Target, a four-helix bundle copper-binding protein from Planctomycetaceae (possibly a single domain of it): MKTLLAFCATLGLLMVTSTASAHTSPEDLAARCVGAVNGIVDRCQNAAADETQECLQKIRRLLAEGRERAARRVAADCIESATERTENCAKRINRICDECVDQLVSLGAPQLARRVNSACEDAISDLRSTLQRQKNAIRSAFGG

Starting binder, a 112-residue nanobody: EVQLVESGGGLVQAGGSLRLSCVASGIFFSSSEMAWYRQPPGNERDWVATIDGDSTSYADSVKGRFTVSRDNAKNTLYLQMNSLEPEDTATYYCWDEANDIWGQGTLVTVSS

This is the structural model for those sequences.
């Protein structure tokens, strides 16, 4: 029963063999995990919105000049770029999430790990929904 | 409590080399996207290089001269700067995307 205390030498400090982990409770770690994922989502979605605005401006300008073939090339390039951005954002989220889940399980907090994993899945779903909206917006410039 | 501390800046002659370090304390180092930015005197902060997993990317102005790398065991990000030019004079900052924090910066001055 007291193997943990012998491991810690009764202080909780010296026998914490990992000095870095002494600064982070499972609750603090989970909060930082969700914060990191939400921050990545926010920055990725802001970049996506800016990119879509720039793309639509270019497309509309070219269409007004009667240059539909050039406008369609811009649209294809924008959709390719948005897709690549979304996949890169998802990869980063997955790396953070995998590390977070592993650490929380190692700290004996599997319920917190499940909450973090759920937030990660929601974040990736949000990114993919945003990508589909971007594609629809870009394609709709030609429907009119 | 995540912090980034840059070091390795200084005065160097054109054509010389410097290696910058950025020591991170905390979590997510290996999983985070890490980047170097620089702010020339009187100008805005410009992107220099990014490392994301095993992938690296560079601004056109530094390609072939600068190399970003990291040592996950030491939680340290590096920027090897070769063939330095006076235009490389700037305060260099590291950025940790996952934690959304910046270091305090290290000044690099490249003289003619």
């Amino acid at each position: 029963m007291k193997t943990l205390l012998a491991f810690c030498a009764t202080l909780g400090l010296l026998m914490v063999t990992s000095t870095a982990s002494a600064h982070t409770s499972p609750e603090d770690l989970a909060a930082r995990c969700v914060g990191a994922v939400n921050g990545i989502v926010d920055r990725c979605q802001n970049a996506a919105a800016d990119e879509t605005q720039e793309c639509l401006q270019k497309i509309r300008r070219l269409l007004a000049e009667g240059r539909e073939r050039a406008a369609r090339r811009v649209a294809a390039d924008c959709i390719e770029s948005a897709t690549e951005r979304t996949e890169n954002c998802a990869k980063r989220i997955n790396r953070i999430c995998d590390e977070c889940v592993d650490q929380l399980v190692s700290l004996g907090a599997p319920q917190l790990a499940r909450r973090v994993n759920s937030a990660c899945e929601d974040a990736i779903s949000d990114l993919r929904s945003t990508l589909q909206r971007q594609k629809n917006a870009i394609r709709s410039a030609f429907g009119g | 409590e995540v912090q980034l501390v840059e070091s390795g800046g200084g005065l160097v002659q054109a054509g010389g080399s410097l290696r910058l370090s950025c020591v991170a304390s905390g979590i997510f180092f290996s999983s985070s996207e890490m980047a170097w930015y620089r702010q020339p005197p009187g100008n805005e902060r410009d992107w220099v290089a990014t490392i994301d997993g095993d992938s690296t990317s560079y601004a056109d102005s530094v390609k072939g001269r600068f190399t970003v790398s990291r040592d996950n065991a030491k939680n340290t990000l590096y920027l090897q700067m070769n063939s330095l030019e006076p235009e490389d004079t700037a305060t260099y900052y590291c950025w940790d995307e996952a934690n959304d924090i910046w270091g305090q910066g290290t000044l690099v001055t490249v003289s003619s």

Residues are numbered sequentially along each chain, without an antibody numbering scheme. All structures were modelled, and every outcome reflects a computed assessment of the interface rather than a measured affinity.

The site lay on the target's helices. It combined four arginines (Arg32, Arg43, Arg92 and Arg95) and the acidic Glu99 with a largely nonpolar patch formed by Cys33, Ala36, Ile96 and Cys100. In the starting binder, Phe28 of CDR1 covered this patch, while Glu33, Asp52, Glu97 and Asp100 formed salt bridges to target arginines. Each variant was made from the working design, the best binder up to that point, and was compared with it.

## Variant 1: Glu97Met/Asp100Ala

Scoring against the target placed Glu97Met/Asp100Ala far below the working design in predicted binding. Both edits removed a negative charge from CDR3. Glu97 had lain against target Ile40 and Arg92, with a salt bridge to Arg92 and a backbone hydrogen bond to Arg43, and Asp100 had paired with target Arg43.

The variant could not be placed reliably on the target and was dropped. Neither methionine nor alanine can form a salt bridge, which is a plausible cause, although the two edits were not separated.

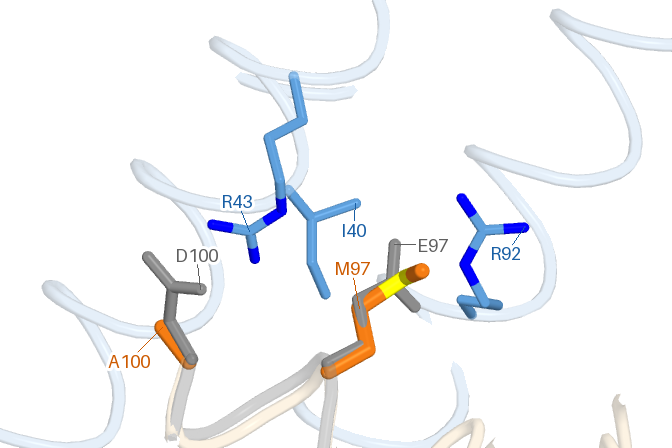
Glu97Met/Asp100Ala laid onto the earlier design's pose near target Ile40, Arg43 and Arg92, with old side chains in gray, new ones in orange and target residues in blue. The close-ups each come from a single predicted structure, whose polar contacts are dashed; the text follows the consensus of the predictions, so the two can differ.

## Variant 2: Asp100Asn

For the Asp100Asn variant, the predicted strength of binding stayed about the same. Asparagine kept the size of this CDR3 residue without its charge, and the salt bridge to target Arg43 became a simple packing contact. That bridge therefore appeared dispensable, at least when a similar polar side chain took its place. The working design kept Asp100.

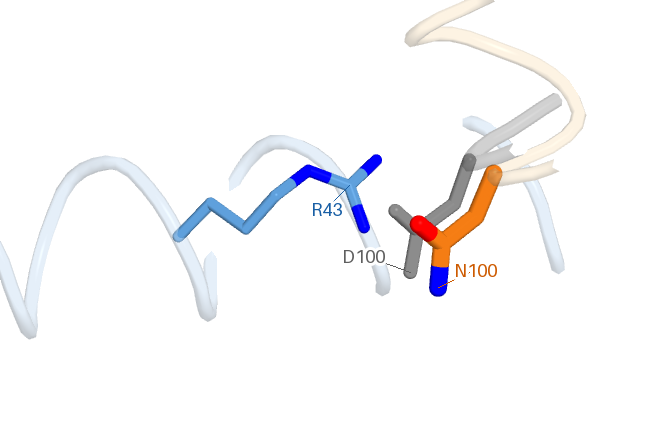
Asp100Asn beside target Arg43.

## Variant 3: Ser32Gln

Carrying Ser32Gln, the binder was predicted to bind far worse than the working design. Ser32 in CDR1 had only grazed target Ile96, yet the glutamine variant yielded no dependable model of the complex and was discarded. So light a contact does not account for so large a loss. The position may have little room for a longer side chain, or serine may help to shape the loop.

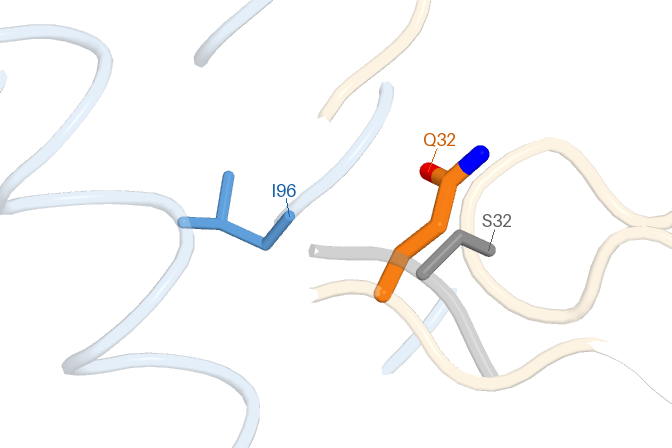
Ser32Gln beside target Ile96.

## Variant 4: Glu33Asp/Ala98Asp

Had Glu33Asp/Ala98Asp gone ahead, the working design would have remained by far the better predicted binder. Glu33 in CDR1 had packed against target Arg92 and formed a salt bridge with it, while Ala98 in CDR3 had rested on target Ile96.

No convincing binding mode emerged, and neither edit was kept. The shorter acid at position 33 may have reached Arg92 less well, and the aspartate at position 98 would have pressed a charge against a hydrocarbon side chain. Either could have contributed.

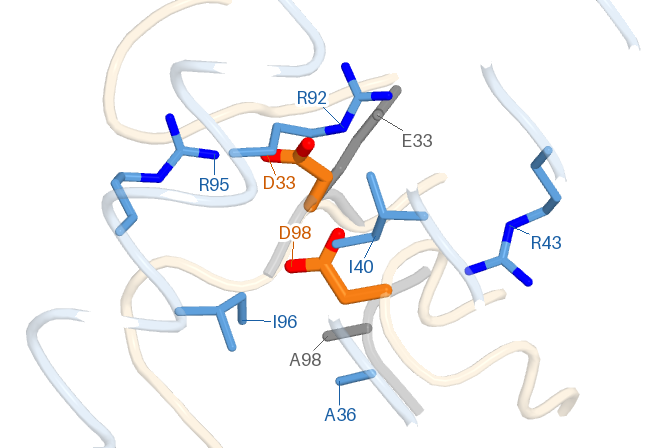
Glu33Asp/Ala98Asp laid onto the earlier design's pose, with target Ala36, Ile40, Arg43, Arg92, Arg95 and Ile96.

## Variant 5: Phe28Trp/Glu33His

Engineered into the working design, Phe28Trp/Glu33His tightened predicted binding to the target. Phe28 had covered target Arg32, Cys33, Ala36, Ile96, Glu99 and Cys100, whereas the larger Trp28 only brushed Glu99. Its neighbors in CDR1 took up new contacts, with Phe29 settling on target Cys33 and Ile96 and Ile27 reaching target Leu29. His33 still lay against target Arg92, with a hydrogen bond in place of the salt bridge.

Binder Ser31 lost its backbone hydrogen bond to target Arg95, and binder Asp52 lost its salt bridge to target Arg92. The gain may have come from the repacking of CDR1, which kept an aromatic ring on the nonpolar patch, but it could not be assigned to either edit. Both were carried forward.

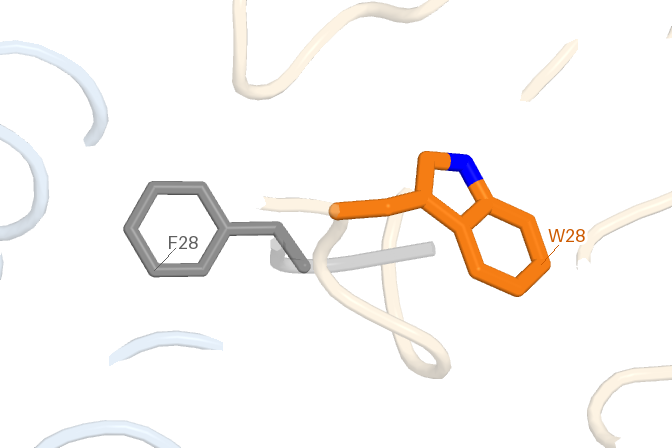
Phe28Trp, with the old binder laid onto the new pose and no target residue close enough to be drawn.

## Variant 6: His33Leu/Ser55Asp

For binding to the target, His33Leu/Ser55Asp was predicted to be beneficial. Leu33 gave up the histidine's hydrogen bond to target Arg92 but continued to pack on it. Position 55 in CDR2 made no consistent target contact as either serine or aspartate, and a salt bridge between binder Glu97 and target Arg43, present in the working design, disappeared.

These contacts did not explain the improvement. Leucine may suit the aliphatic stem of Arg92, and the added negative charge may favor an arginine-rich site from a distance. The pair entered the working design together.

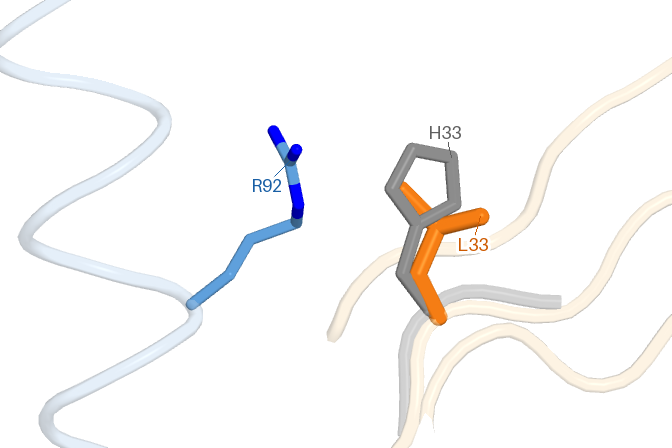
His33Leu beside target Arg92.

## Variant 7: Ser32Val/Trp95Asp

Scoring put the predicted binding of Ser32Val/Trp95Asp far below that of the working design. Trp95, at the base of CDR3, had packed against target Arg43, and Ser32 had lightly touched target Ile96.

Aspartate could in principle pair with an arginine, but the variant found no reliable position on the target and was set aside. The loss of the broad indole surface may have mattered, as may the branched side chain at position 32, where glutamine had already fared badly.

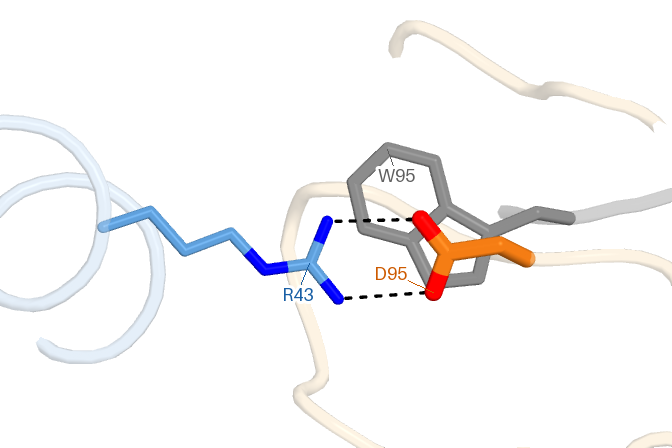
Trp95Asp beside target Arg43.

## Variant 8: Phe29Gln/Asp100Gln

For the Phe29Gln/Asp100Gln variant, the computed strength of binding shrank sharply. In the working design, Phe29 covered target Arg32, Cys33, Ile96, Glu99 and Cys100, and Asp100 packed and paired with target Arg43.

The modelled complex was too uncertain for new contacts to be read, and the edits were not kept. Because an amide had been tolerated at position 100 earlier, replacing the ring on the nonpolar patch with a polar side chain was the likelier cause. The extra length of Gln100 could not be excluded.

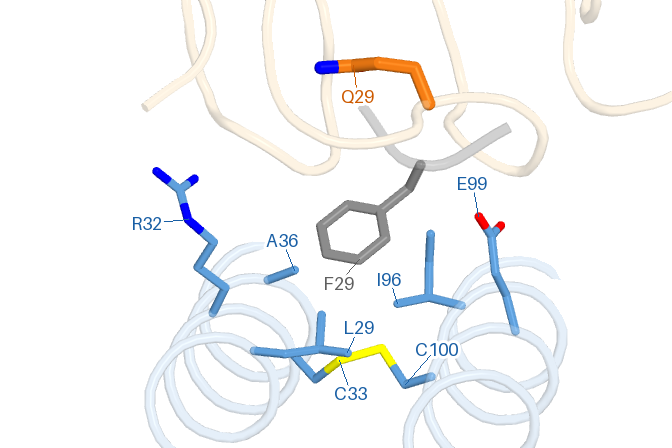
Phe29Gln laid onto the earlier design's pose, with target Leu29, Arg32, Cys33, Ala36, Ile96, Glu99 and Cys100.

## Variant 9: Ser31Ile/Ser32Phe

Carrying Ser31Ile/Ser32Phe, the binder was expected to bind much more weakly than the working design. Ser31 in CDR1 had lain against target Arg95 and hydrogen-bonded to target Glu99 through both its backbone and its side chain. Isoleucine has no hydroxyl to offer, and phenylalanine added considerable bulk where Ser32 had skimmed target Ile96. Either change might have disturbed the loop. No trustworthy complex was obtained, and both serines stayed.

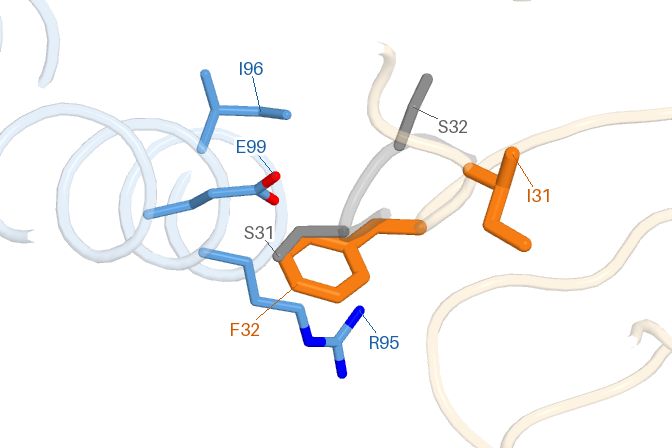
Ser31Ile/Ser32Phe laid onto the earlier design's pose, with target Arg95, Ile96 and Glu99.

## Variant 10: Ile27Leu/Trp95Phe

Had Ile27Leu/Trp95Phe been adopted, the working design would still have been the better predicted binder. Ile27 had packed on target Thr24 and Arg32, whereas Leu27 met Ala20, Leu29 and Arg32, and binder Phe29 gained a contact with target Ala36.

Phe95 still lay against target Arg43, but that arginine lost its hydrogen bond to the backbone of binder Glu97 and its packing with binder Asp100. The smaller ring may have supported the CDR3 contacts less well, although the leucine could also have shifted the binder. Neither edit was retained.

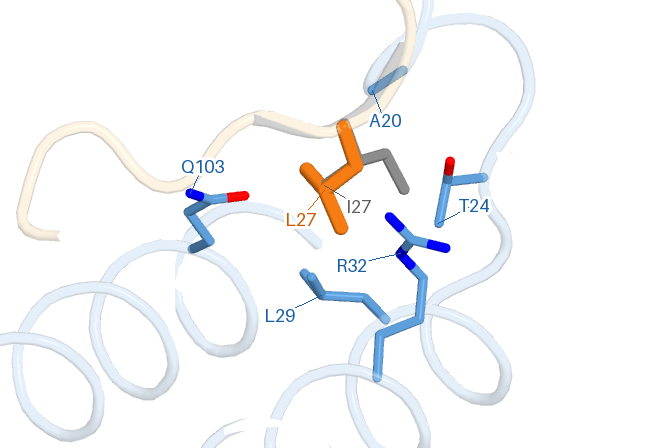
Ile27Leu with target Ala20, Thr24, Leu29, Arg32 and Gln103.

## Variant 11: Ser57Asp

Introduced into the working design, Ser57Asp roughly preserved predicted binding. This CDR2 position had no lasting contact with the target before or after the edit. Elsewhere, binder Asn99 lost its hydrogen bond to target Arg32 without evident cost. Extra negative charge away from the interface brought no clear benefit here, and Ser57 remained.

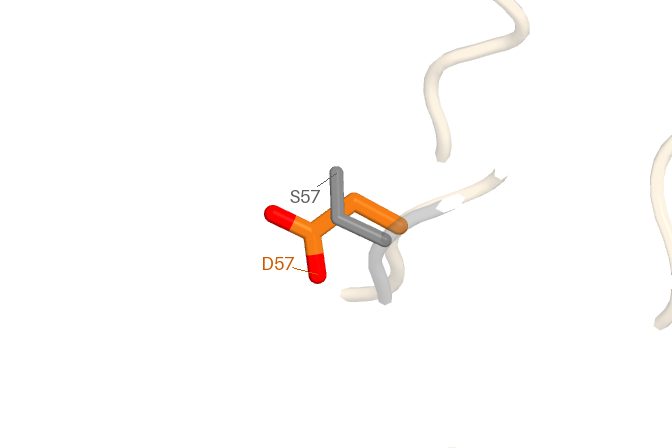
Ser57Asp, with no target residue close enough to be drawn.

## Variant 12: Ser32Trp/Asp100Trp

For binding to the target, Ser32Trp/Asp100Trp was computed to be strongly detrimental. The largest side chain replaced both a serine at the edge of target Ile96 and an aspartate paired with target Arg43. The variant gave no credible binding geometry and was abandoned. The result fitted the idea of limited space at position 32, though crowding near Arg43 was also possible.

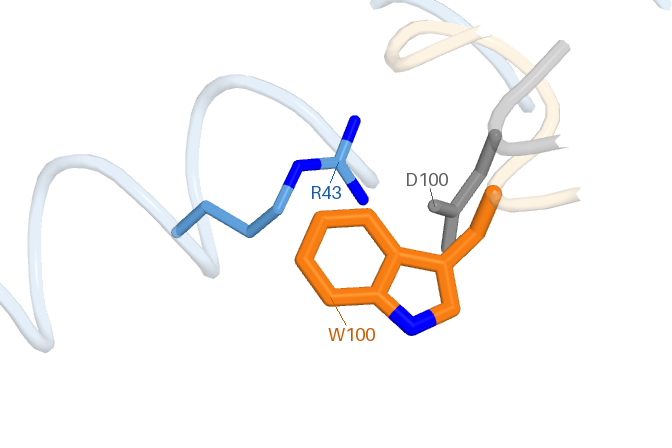
Asp100Trp beside target Arg43.

## Variant 13: Phe29Tyr/Ser31Arg

Scoring ranked Phe29Tyr/Ser31Arg below the working design in predicted binding. Tyr29 kept the phenylalanine's contacts with target Ile96, Glu99 and Cys100 but lost those with Arg32 and Cys33. Arg31 retained the backbone hydrogen bond to target Glu99, lacked the side-chain one, and brought a positive charge close to target Arg95.

Other contacts were exchanged. Binder Asp55 and Glu97 gained salt bridges to target Lys91 and Arg43, respectively, and the backbone of binder Asp52 bonded to target Arg95. Binder Ile27, Glu97 and Asn99 lost contacts with target Thr24, Arg92 and Arg32, in that order. Charge repulsion and poorer coverage of the patch may have outweighed the gains, and the working design was unchanged.

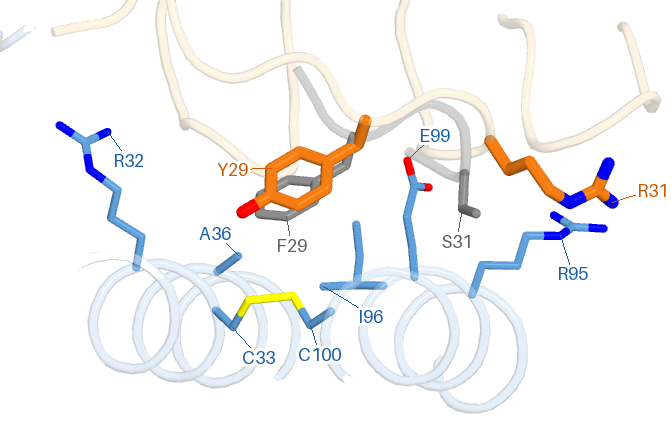
Phe29Tyr/Ser31Arg with target Arg32, Cys33, Ala36, Arg95, Ile96, Glu99 and Cys100.

## Variant 14: Trp28Phe/Ser32Tyr

For the Trp28Phe/Ser32Tyr variant, the predicted strength of binding fell steeply. Both CDR1 residues had been in only faint contact with the target, Trp28 with Glu99 and Ser32 with Ile96. The variant could not be positioned with confidence and was not kept. Phenylalanine at position 28 had been compatible with the starting complex, so the bulky Tyr32 was the more likely cause, although it was not tested alone.

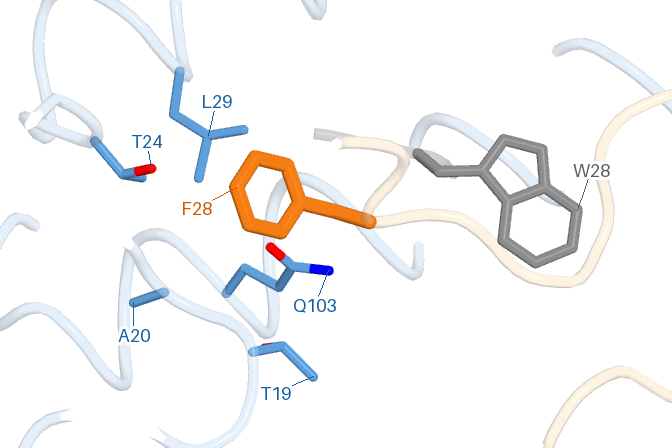
Trp28Phe with target Thr19, Ala20, Thr24, Leu29 and Gln103.

## Variant 15: Ile27Gln

Carrying Ile27Gln, the binder was predicted to bind better than the working design. Gln27 exchanged the isoleucine's packing on target Thr24 and Arg32 for a hydrogen bond to target Gln103. The neighboring rings in CDR1 also traded roles: Trp28 gained contacts with target Arg32, Cys33 and Ala36, while Phe29 withdrew from Arg32, Cys33 and Ile96.

The gain belonged to this single edit, which was kept. The new hydrogen bond probably favored a loop arrangement that seated the larger ring on the nonpolar patch.

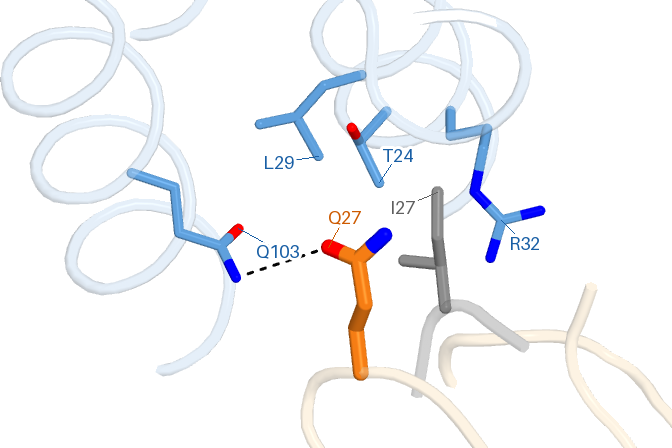
Ile27Gln with target Thr24, Leu29, Arg32 and Gln103.

## Final design

The best design overall was variant 15, which differed from the start by Ile27Gln/Phe28Trp/Glu33Leu/Ser55Asp. Its predicted binding was far better than that of the starting nanobody, and its interface was modelled with confidence.

Final sequence: EVQLVESGGGLVQAGGSLRLSCVASGQWFSSSLMAWYRQPPGNERDWVATIDGDDTSYADSVKGRFTVSRDNAKNTLYLQMNSLEPEDTATYYCWDEANDIWGQGTLVTVSS

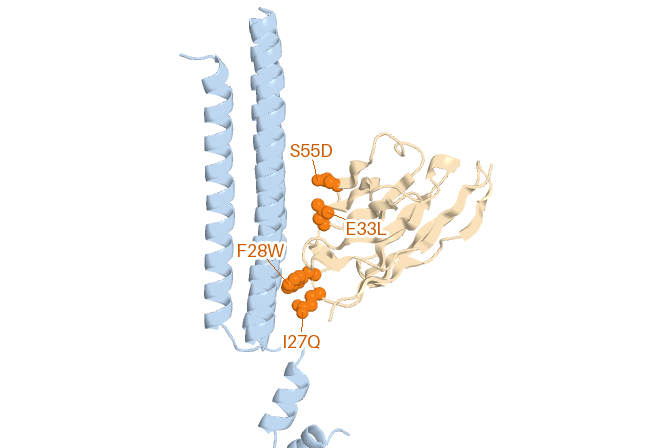
The whole final complex, with the target in pale blue, the binder in pale orange and the side chains that differ from the start as orange spheres.

## What the predictions favored

The predictions favored a large aromatic side chain from CDR1 on the target's nonpolar patch. In the final design this was Trp28, which covered target Arg32, Cys33, Ala36, Ile96, Glu99 and Cys100 and hydrogen-bonded to Gln103. Small or polar binder residues supported it: Gln27 also bonded to target Gln103, Ser31 bonded to target Arg95 and Glu99, and Ala98 rested on target Ile96.

Around the target's arginines, the favored design mixed acids with packing residues. Binder Glu97 bridged to Arg43 and Arg92 and lay against Ile40, while Asp52 paired with Arg95 and Asp100 with Arg43. Binder Leu33 packed on Arg92, and Trp95 on Arg43. Not every charge was needed, since position 33 did well with leucine and position 100 tolerated asparagine.

The clearest change to avoid was enlarging binder Ser32. Every variant that did so was predicted to bind far worse, although only glutamine was tested alone. With less certainty, because the edits came in pairs, the predictions also disfavored a positive charge at binder position 31, an acid at 98, the loss of Glu97, and the replacement of Trp95 or of Phe29 while it covered the patch.